Designing a nanobody against PqqD

The target is the pyrroloquinoline quinone biosynthesis peptide chaperone PqqD from Alphaproteobacteria: MRPEIAAGSVPRLPRHVKLRHDKARDRWLILVPERVLVPDDTAVAVLSRVDGTRSVQEIAEDLAQTYQAPVDVILKDSVALLQDLADKGFLAVTEANHA

The starting binder is this nanobody, numbered sequentially rather than by an antibody scheme: QVQLVETGGGLVQPGGSLRLSCTASGFTFSNHAMNWVRQAPGKGLEWLSGISGSGSITYYADSVKGRFTISRDNAKNTLYLQMNSLQPDDTAVYFCAKQPESAGVMEASVGAADYWGQGTQVTVSS

Folding the sequences together gives this model.
């Protein structure tokens, strides 16, 4: 069952999913079993803040301050990214398990 | 209707070069990551390379890194694969493949594609 991502969700990367910098290629990668996902710079910025303790709203507020951008736009884009990963089985949330 | 048409295949000697093209229609080309995939005779599909919709992000399988270059021209709705230092093991049908829209992540795998071209034959033989 894939979680629904919302502003209040607290995302985390499952044990089998790693965000790694490949220094040889100067590129961030999302490593999953037997495959590689290649995020753009915005996706890296969001995912580097996914820590299992901050909500998507809190991540968006941090990014808005850092990049001087509207929080509502960042929130919408962050939810879209994280929902896409959750649908593929590469993101988890704590809220669905604690309701 | 989504359509992907590969061209530029042919017969080439070992060490030679070819440039494949893939003309896309029926979708907003610049919104989608694109892949090249090949199938050698009697073998399964092998993912070779991917490129993000803007063209800013590329990635290569280890088997072709340094020899093949993926690129795109979004004004012409065309994907390219420049293949250098070709060897007999590169003999295959080469497919252009489209990924669905995603939110800033492309996948380096055969299973990511939702539409495929008909393929173009590349034969490397002395």
């Amino acid at each position: 069952m894939r979680p629904e991502i919302a502003a209040g969700s607290v995302p985390r990367l499952p044990r089998h999913v790693k965000l790694r910098h490949d220094k040889a290629r100067d590129r961030w990668l999302i490593l999953v079993p037997e495959r590689v996902l290649v995020p753009d710079d915005t996706a890296v910025a969001v995912l580097s803040r996914v820590d299992g303790t901050r909500s998507v709203q809190e991540i968006a507020e941090d990014l808005a301050q850092t990049y001087q951008a509207p929080v509502d736009v960042i929130l919408k884009d962050s939810v879209a990214l994280l929902q896409d990963l959750a649908d593929k089985g590469f993101l988890a949330v704590t809220e669905a398990n604690h309701a | 209707q989504v359509q992907l048409v590969e061209t530029g295949g042919g017969l080439v000697q070992p060490g030679g070069s070819l440039r494949l093209s893939c003309t896309a229609s029926g979708f907003t080309f610049s919104n989608h990551a694109m892949n090249w995939v090949r199938q050698a005779p009697g073998k399964g599909l092998e993912w070779l390379s991917g490129i993000s919709g803007s063209g800013s992000i590329t990635y290569y399988a280890d088997s072709v890194k340094g020899r093949f270059t993926i690129s795109r021209d979004n004004a012409k709705n065309t994907l390219y694969l420049q293949m250098n230092s070709l060897q007999p093991d590169d003999t295959a049908v080469y497919f252009c493949a489209k990924q669905p829209e995603s939110a800033g992540v492309m996948e380096a795998s055969v299973g990511a594609a939702d539409y495929w071209g008909q393929g173009t034959q590349v034969t490397v033989s002395s």

All structures and outcomes here are computed predictions, and nothing has been measured in a lab.

What happens in round 1, when the binder takes the substitutions T58S and M106S? T58, in the CDR2 loop, makes a backbone hydrogen bond to target R27. M106, in CDR3, rests against target V38 and pairs with it backbone to backbone.

Result: The modelled interaction gets much weaker, and the starting design stays. No reliable pose emerges. Serine can make the same backbone bonds, so lost side-chain bulk may be the cause, at either position.

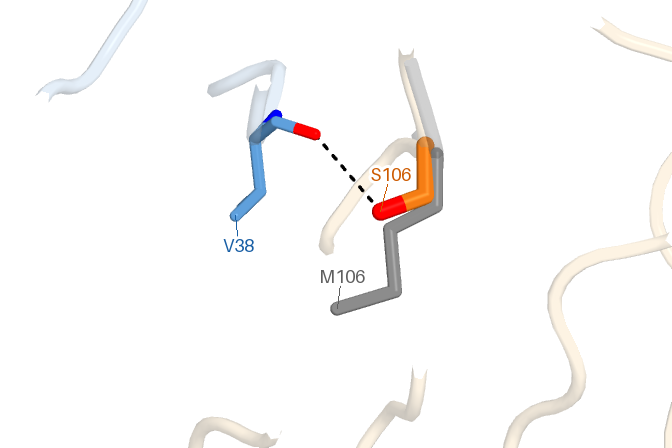
M106S beside target V38, with the old side chain gray, the new one orange and the target blue. The close-ups each come from a single predicted structure, whose polar contacts are dashed; the text follows the consensus of the predictions, so the two can differ.

How does round 2 fare with A108V and G111D in CDR3? Binder A108 touches target V36 and pairs with its backbone, while G111 has no lasting contact.

Result: This variant is expected to be a stronger binder and becomes the best design so far. V108 keeps the same contacts and D111 finds no steady partner, while binder Y60 and A103 gain backbone hydrogen bonds to target R25 and D84. Valine favors extended strands and may steady the pairing, though neither substitution is tested alone.

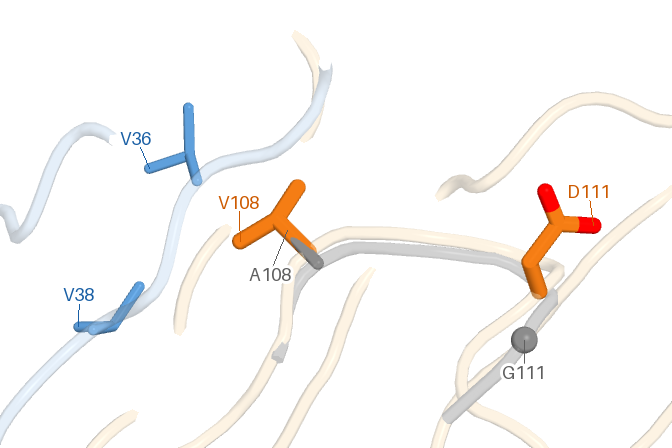
A108V and G111D with target V36 and V38.

What does I57H do in round 3? Binder I57, in CDR2, lies against target V38, P39 and D40.

Result: A weaker binder is expected, so I57 stays. Histidine touches target D40 and D41 but leaves V38 and P39, suggesting that a polar ring suits this nonpolar patch less well than isoleucine.

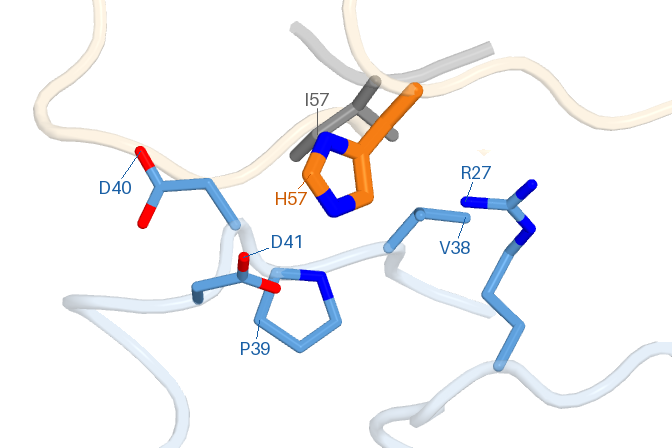
I57H with target R27, V38, P39, D40 and D41.

What follows from G104Y in round 4? Binder G104, in CDR3, shares a backbone hydrogen bond with target D40.

Result: The modelled interaction is about the same, and glycine is retained. Tyrosine preserves the bond and reaches target helix residues A80 and L81, but its binder neighbors A103 and V105 lose contacts. The gains and losses may cancel.

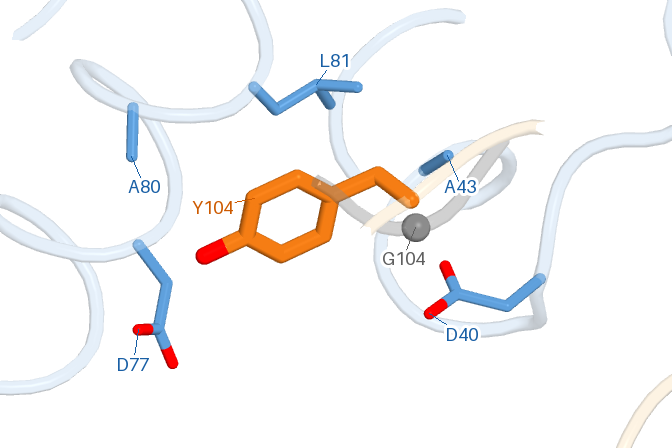
G104Y with target D40, A80 and L81.

What about V105Y in round 5? Binder V105, in CDR3, sits against the nonpolar target residues I30, L37 and P39.

Result: The modelled interaction gets stronger, and Y105 is carried forward. It gives up target I30, keeps L37 and P39, and extends to L81, D84 and L85 on the helix, hydrogen bonding to D84 and K88. Tyrosine probably fits because its ring covers nonpolar surface while its hydroxyl can bond to charged groups nearby.

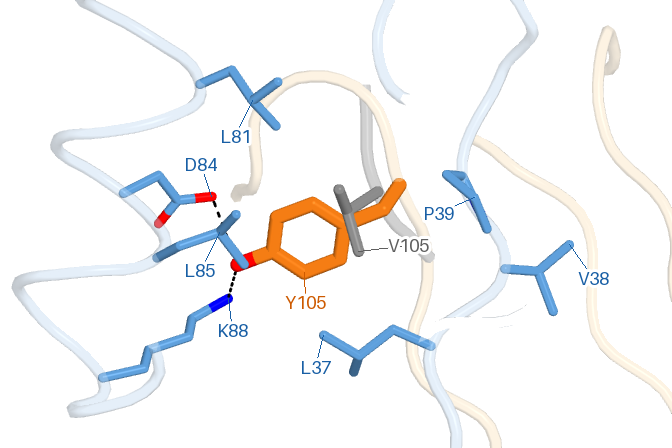
V105Y with target L37, P39, L81, D84, L85 and K88.

How do the CDR3 substitutions A103T and E107D play out in round 6? Binder A103 touches target A80 and makes a backbone hydrogen bond to D84. Binder E107 rests on target L37 and forms salt bridges with R35 and K88.

Result: The variant is expected to be a stronger binder, and both substitutions join the best design so far. T103 adds packing against target L81 and D84. D107 keeps target R35 and L37 but releases K88, which now bonds to the backbone of binder E101. Fuller coverage of the helix or a better fit of the shorter acid could explain the gain.

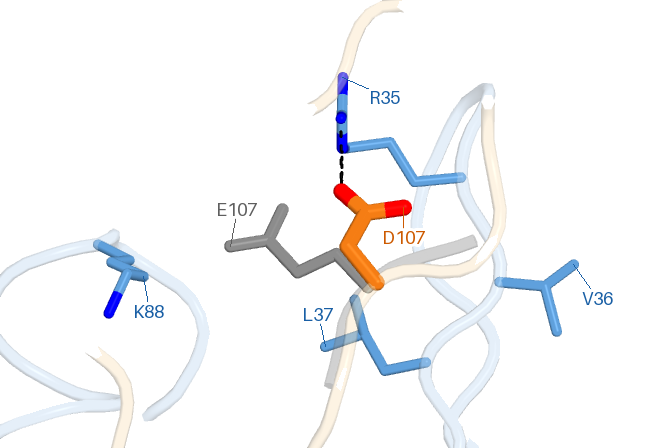
E107D with target R35, L37 and K88.

What is the effect of I57F and D111A in round 7? Binder I57 covers target V38, P39 and D40, and binder D111 by now forms a salt bridge with target R35.

Result: The modelled interaction gets far weaker, and neither is kept. F57 touches only target D40, A111 loses the salt bridge, and binder T58 loses its bond to target R27. An ill-fitting ring and the missing charge may both contribute.

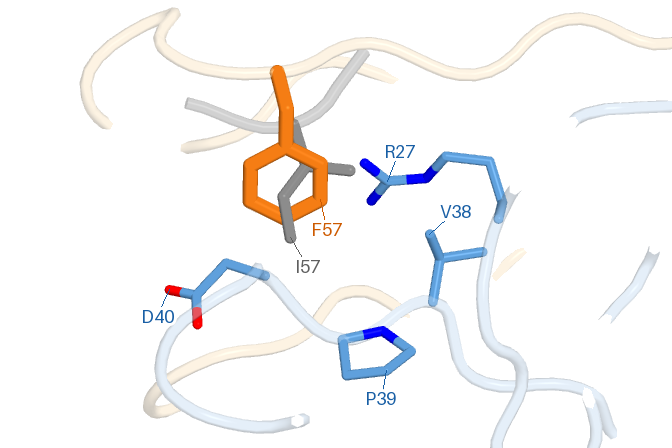
I57F with target R27, V38, P39 and D40.

Where do S56F and S102N lead in round 8? Binder S56, in CDR2, just grazes target D40, as binder S102, in CDR3, does target D84 and K88.

Result: A much weaker binder is expected, so both serines stay. F56 finds no stable contact. N102 hydrogen bonds to target K88, but binder E101 loses its own bond there, and binder I57 and V108 lose some packing. The new bond may come at the expense of existing contacts.

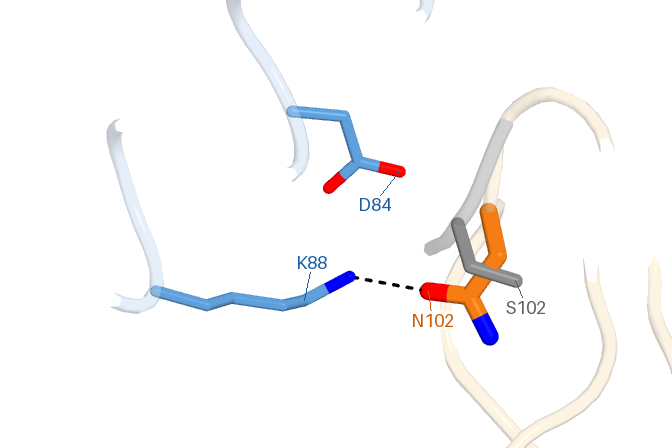
S102N with target D84 and K88.

How does the binder respond to D107R and D111I in round 9? Both aspartates form salt bridges with target R35, and D107 also touches target L37.

Result: The modelled interaction becomes much weaker, and the pair is dropped. The binder cannot be placed with confidence. A likely reason is electrostatic, since target R35 loses its acidic partners and would face another positive charge.

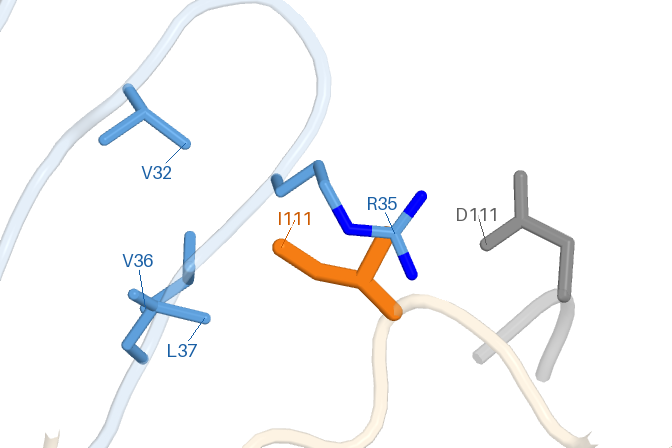
D111I, laid onto the earlier design's pose, with target V32, R35, V36 and L37.

What if round 10 combines I57N with G104Y? Binder I57 lies over target V38, P39 and D40, and binder G104 pairs with the backbone of that same D40.

Result: This is expected to be a far weaker binder and is set aside. N57 hydrogen bonds to target R27 and the P39 backbone. Y104 bonds to target D77 and takes over A80 and L81 from binder T103. Since G104Y alone is neutral in round 4, lost nonpolar packing at 57 is a suspect, although the surrounding loop has changed since then.

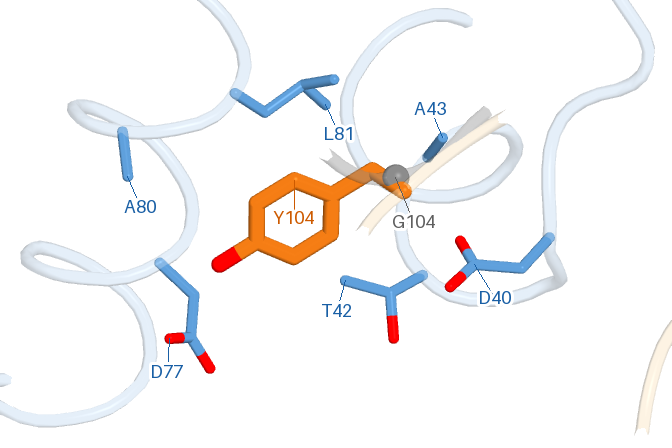
G104Y with target D40, T42, D77, A80 and L81.

And what if G104Y comes with S102Q, as in round 11? Binder G104 has its backbone bond to target D40, while binder S102 only brushes target D84 and K88.

Result: The modelled interaction gets weaker, leaving the best design so far unchanged. Q102 bonds to target D84, and Y104 again reaches target T42, D77, A80 and L81. Binder I57, E101 and T103 each give up contact, so the larger side chains may displace their neighbors.

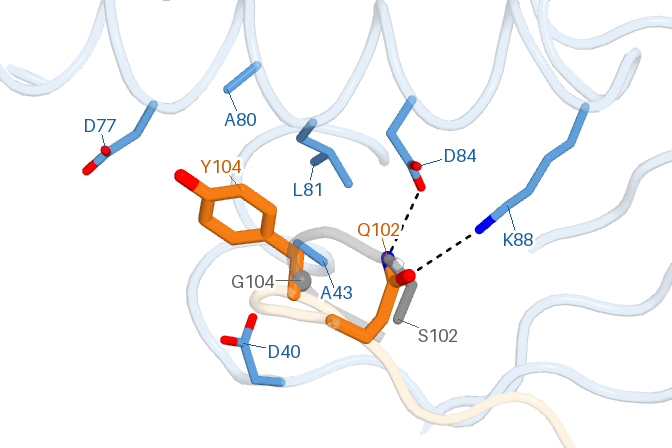
G104Y and S102Q with target D40, D77, A80, L81, D84 and K88.

What do I57R and S109D bring in round 12? Binder I57 rests on target V38, P39 and D40, and binder S109, in CDR3, hardly reaches target R35.

Result: The variant is expected to be a much weaker binder and is discarded. With no dependable pose, contacts cannot explain this. Arginine at 57 may be a poor match for a nonpolar patch near the positive target R27.

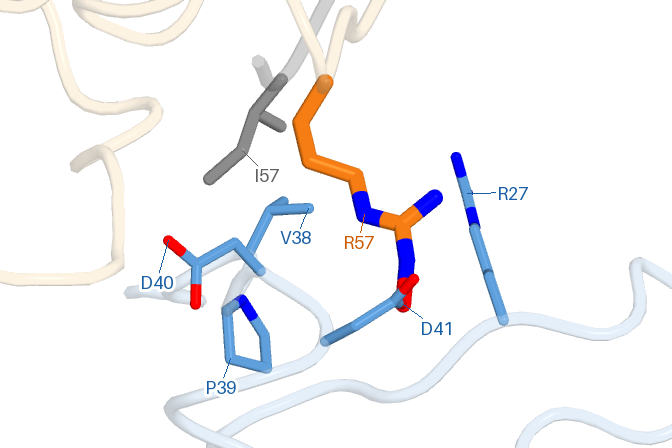
I57R with target R27, V38, P39, D40 and D41.

What comes of exchanging acids in round 13, with E101D and D107E? The backbone of binder E101, in CDR3, bonds to target K88, and binder D107 engages target R35 and L37.

Result: The modelled interaction weakens, and neither is adopted. E107 bridges to both R35 and K88 on the target, but D101 has no steady contact and binder D111 loses its salt bridge. With charge unchanged, side-chain length seems to matter, consistent with round 6.

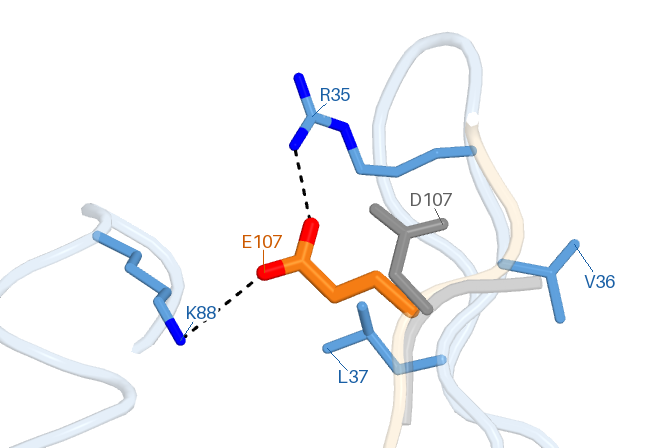
D107E with target R35, L37 and K88.

How does round 14 turn out, with S102R and Y105L? Binder S102 skims target D84 and K88. Binder Y105 hydrogen bonds to both and lies against target L37, P39, L81 and L85.

Result: A far weaker binder is expected, and the variant is dropped. L105 retains target P39, L81 and L85, but its side chain cannot hydrogen bond, and R102 merely grazes target D40. Losing tyrosine's polar contacts plausibly matters, though the arginine may add to the cost.

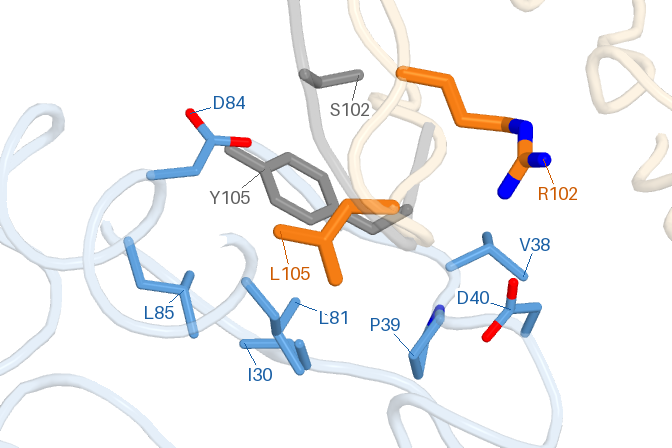
Y105L and S102R with target P39, D40, L81, D84 and L85.

What happens with S109N and A112G in round 15? Both of these binder CDR3 residues make only glancing contact with target R35.

Result: The modelled interaction gets weaker, so neither is kept. N109 leans on target R35 and bonds to the V36 backbone, while binder D111 loses its salt bridge. Asparagine may compete for room around the arginine, or glycine may loosen the loop.

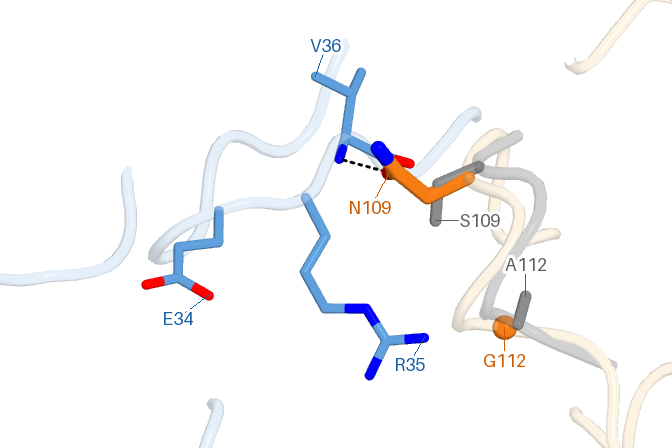
S109N and A112G with target E34, R35 and V36.

How do E101M and S109M fare in round 16? Binder E101 bonds through its backbone to target K88, and binder S109 sits at the fringe of target R35.

Result: This variant is expected to be a much weaker binder and goes no further. M101 scarcely meets target K88, while M109 settles against target R35. Removing an acid near the lysine may hurt, but these modest contact changes do not fully explain so large a drop.

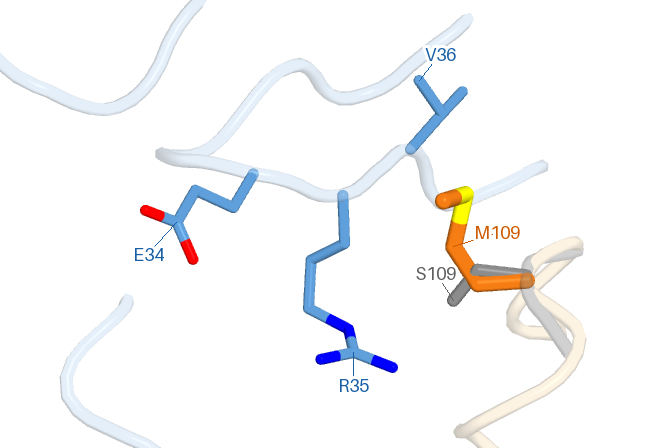
S109M with target E34, R35 and V36.

What does Y105I do on its own in round 17? Binder Y105 spans from target L37 and P39 to the helix, where it hydrogen bonds to D84 and K88.

Result: The modelled interaction gets far weaker, and tyrosine stays. Isoleucine touches target I30, L37, P39, L81 and L85 but makes neither hydrogen bond. Together with the valine and leucine variants, this suggests that aliphatic packing cannot replace the ring and its hydroxyl.

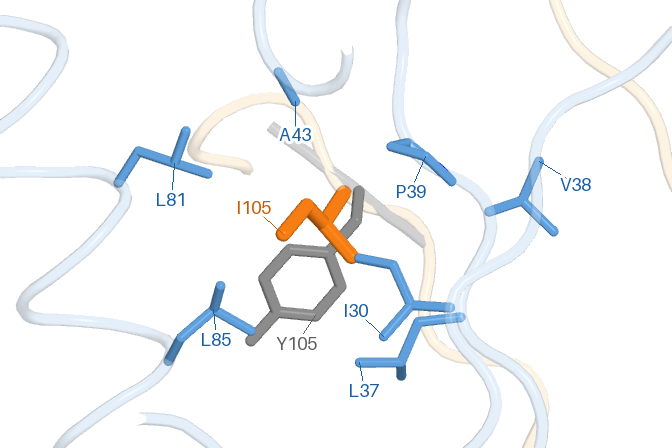
Y105I with target I30, L37, P39, L81 and L85.

What follows from S102N and V108L in round 18? Binder S102 lightly touches target D84 and K88. Binder V108 rests on target V36 and V38 and pairs with the V36 backbone.

Result: A much weaker binder is expected, and neither is adopted. L108 keeps those contacts and N102 has no steady partner. In CDR2, however, I57 slips off target V38 and P39, and T58 loses its bond to target R27. The larger leucine may push that loop aside, though S102N also appears in the much weaker variant of round 8.

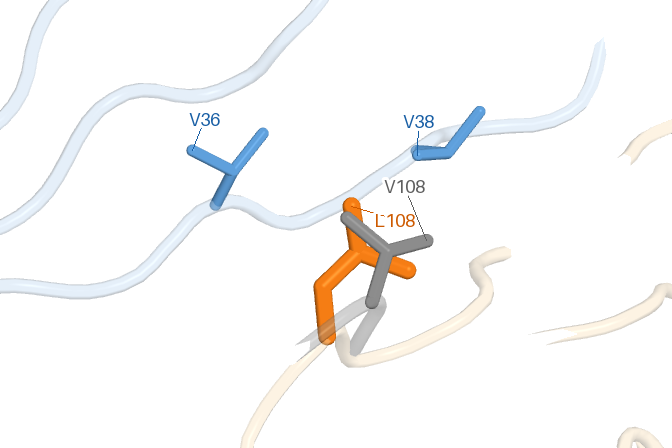
V108L with target V36 and V38.

The best design overall comes from round 6 and carries A103T, V105Y, E107D, A108V and G111D. It is expected to be a much stronger binder than the start, and its interface is predicted with confidence.

Its sequence is: QVQLVETGGGLVQPGGSLRLSCTASGFTFSNHAMNWVRQAPGKGLEWLSGISGSGSITYYADSVKGRFTISRDNAKNTLYLQMNSLQPDDTAVYFCAKQPESTGYMDVSVDAADYWGQGTQVTVSS

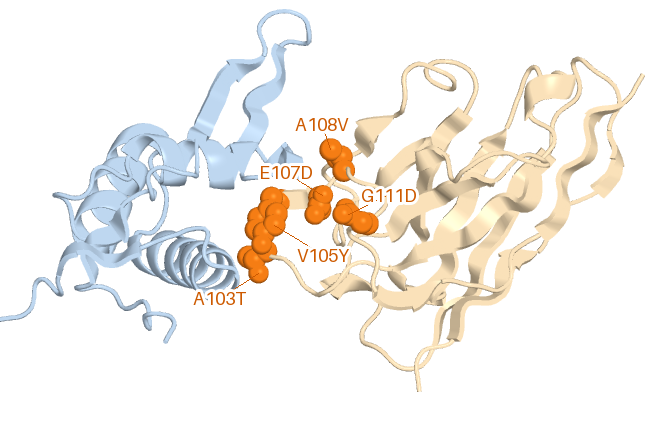
The whole final complex, with the target pale blue, the binder pale orange and side chains that differ from the start as orange spheres.

Against PqqD, the predictions favor a CDR3 that runs alongside the target's strand and adjoining loop, with binder G104, M106 and V108 pairing with the backbones of target D40, V38 and V36. The clearest side-chain preference is tyrosine at binder position 105, covering nonpolar surface while bonding to target D84 and K88. In CDR2, isoleucine at 57 suits target V38 and P39, with binder T58 and Y59 engaging target R27. Paired substitutions give less direct support for threonine at 103 against the helix, valine at 108, aspartates at 107 and 111 facing target R35, and glutamate at 101 near target K88.

The predictions disfavor polar or aromatic replacements at binder position 57, aliphatic side chains at 105, and removal of the acids facing target R35. They also lean toward small serines at 56, 102 and 109 and glycine at 104, where larger side chains often add contacts of their own while others are lost.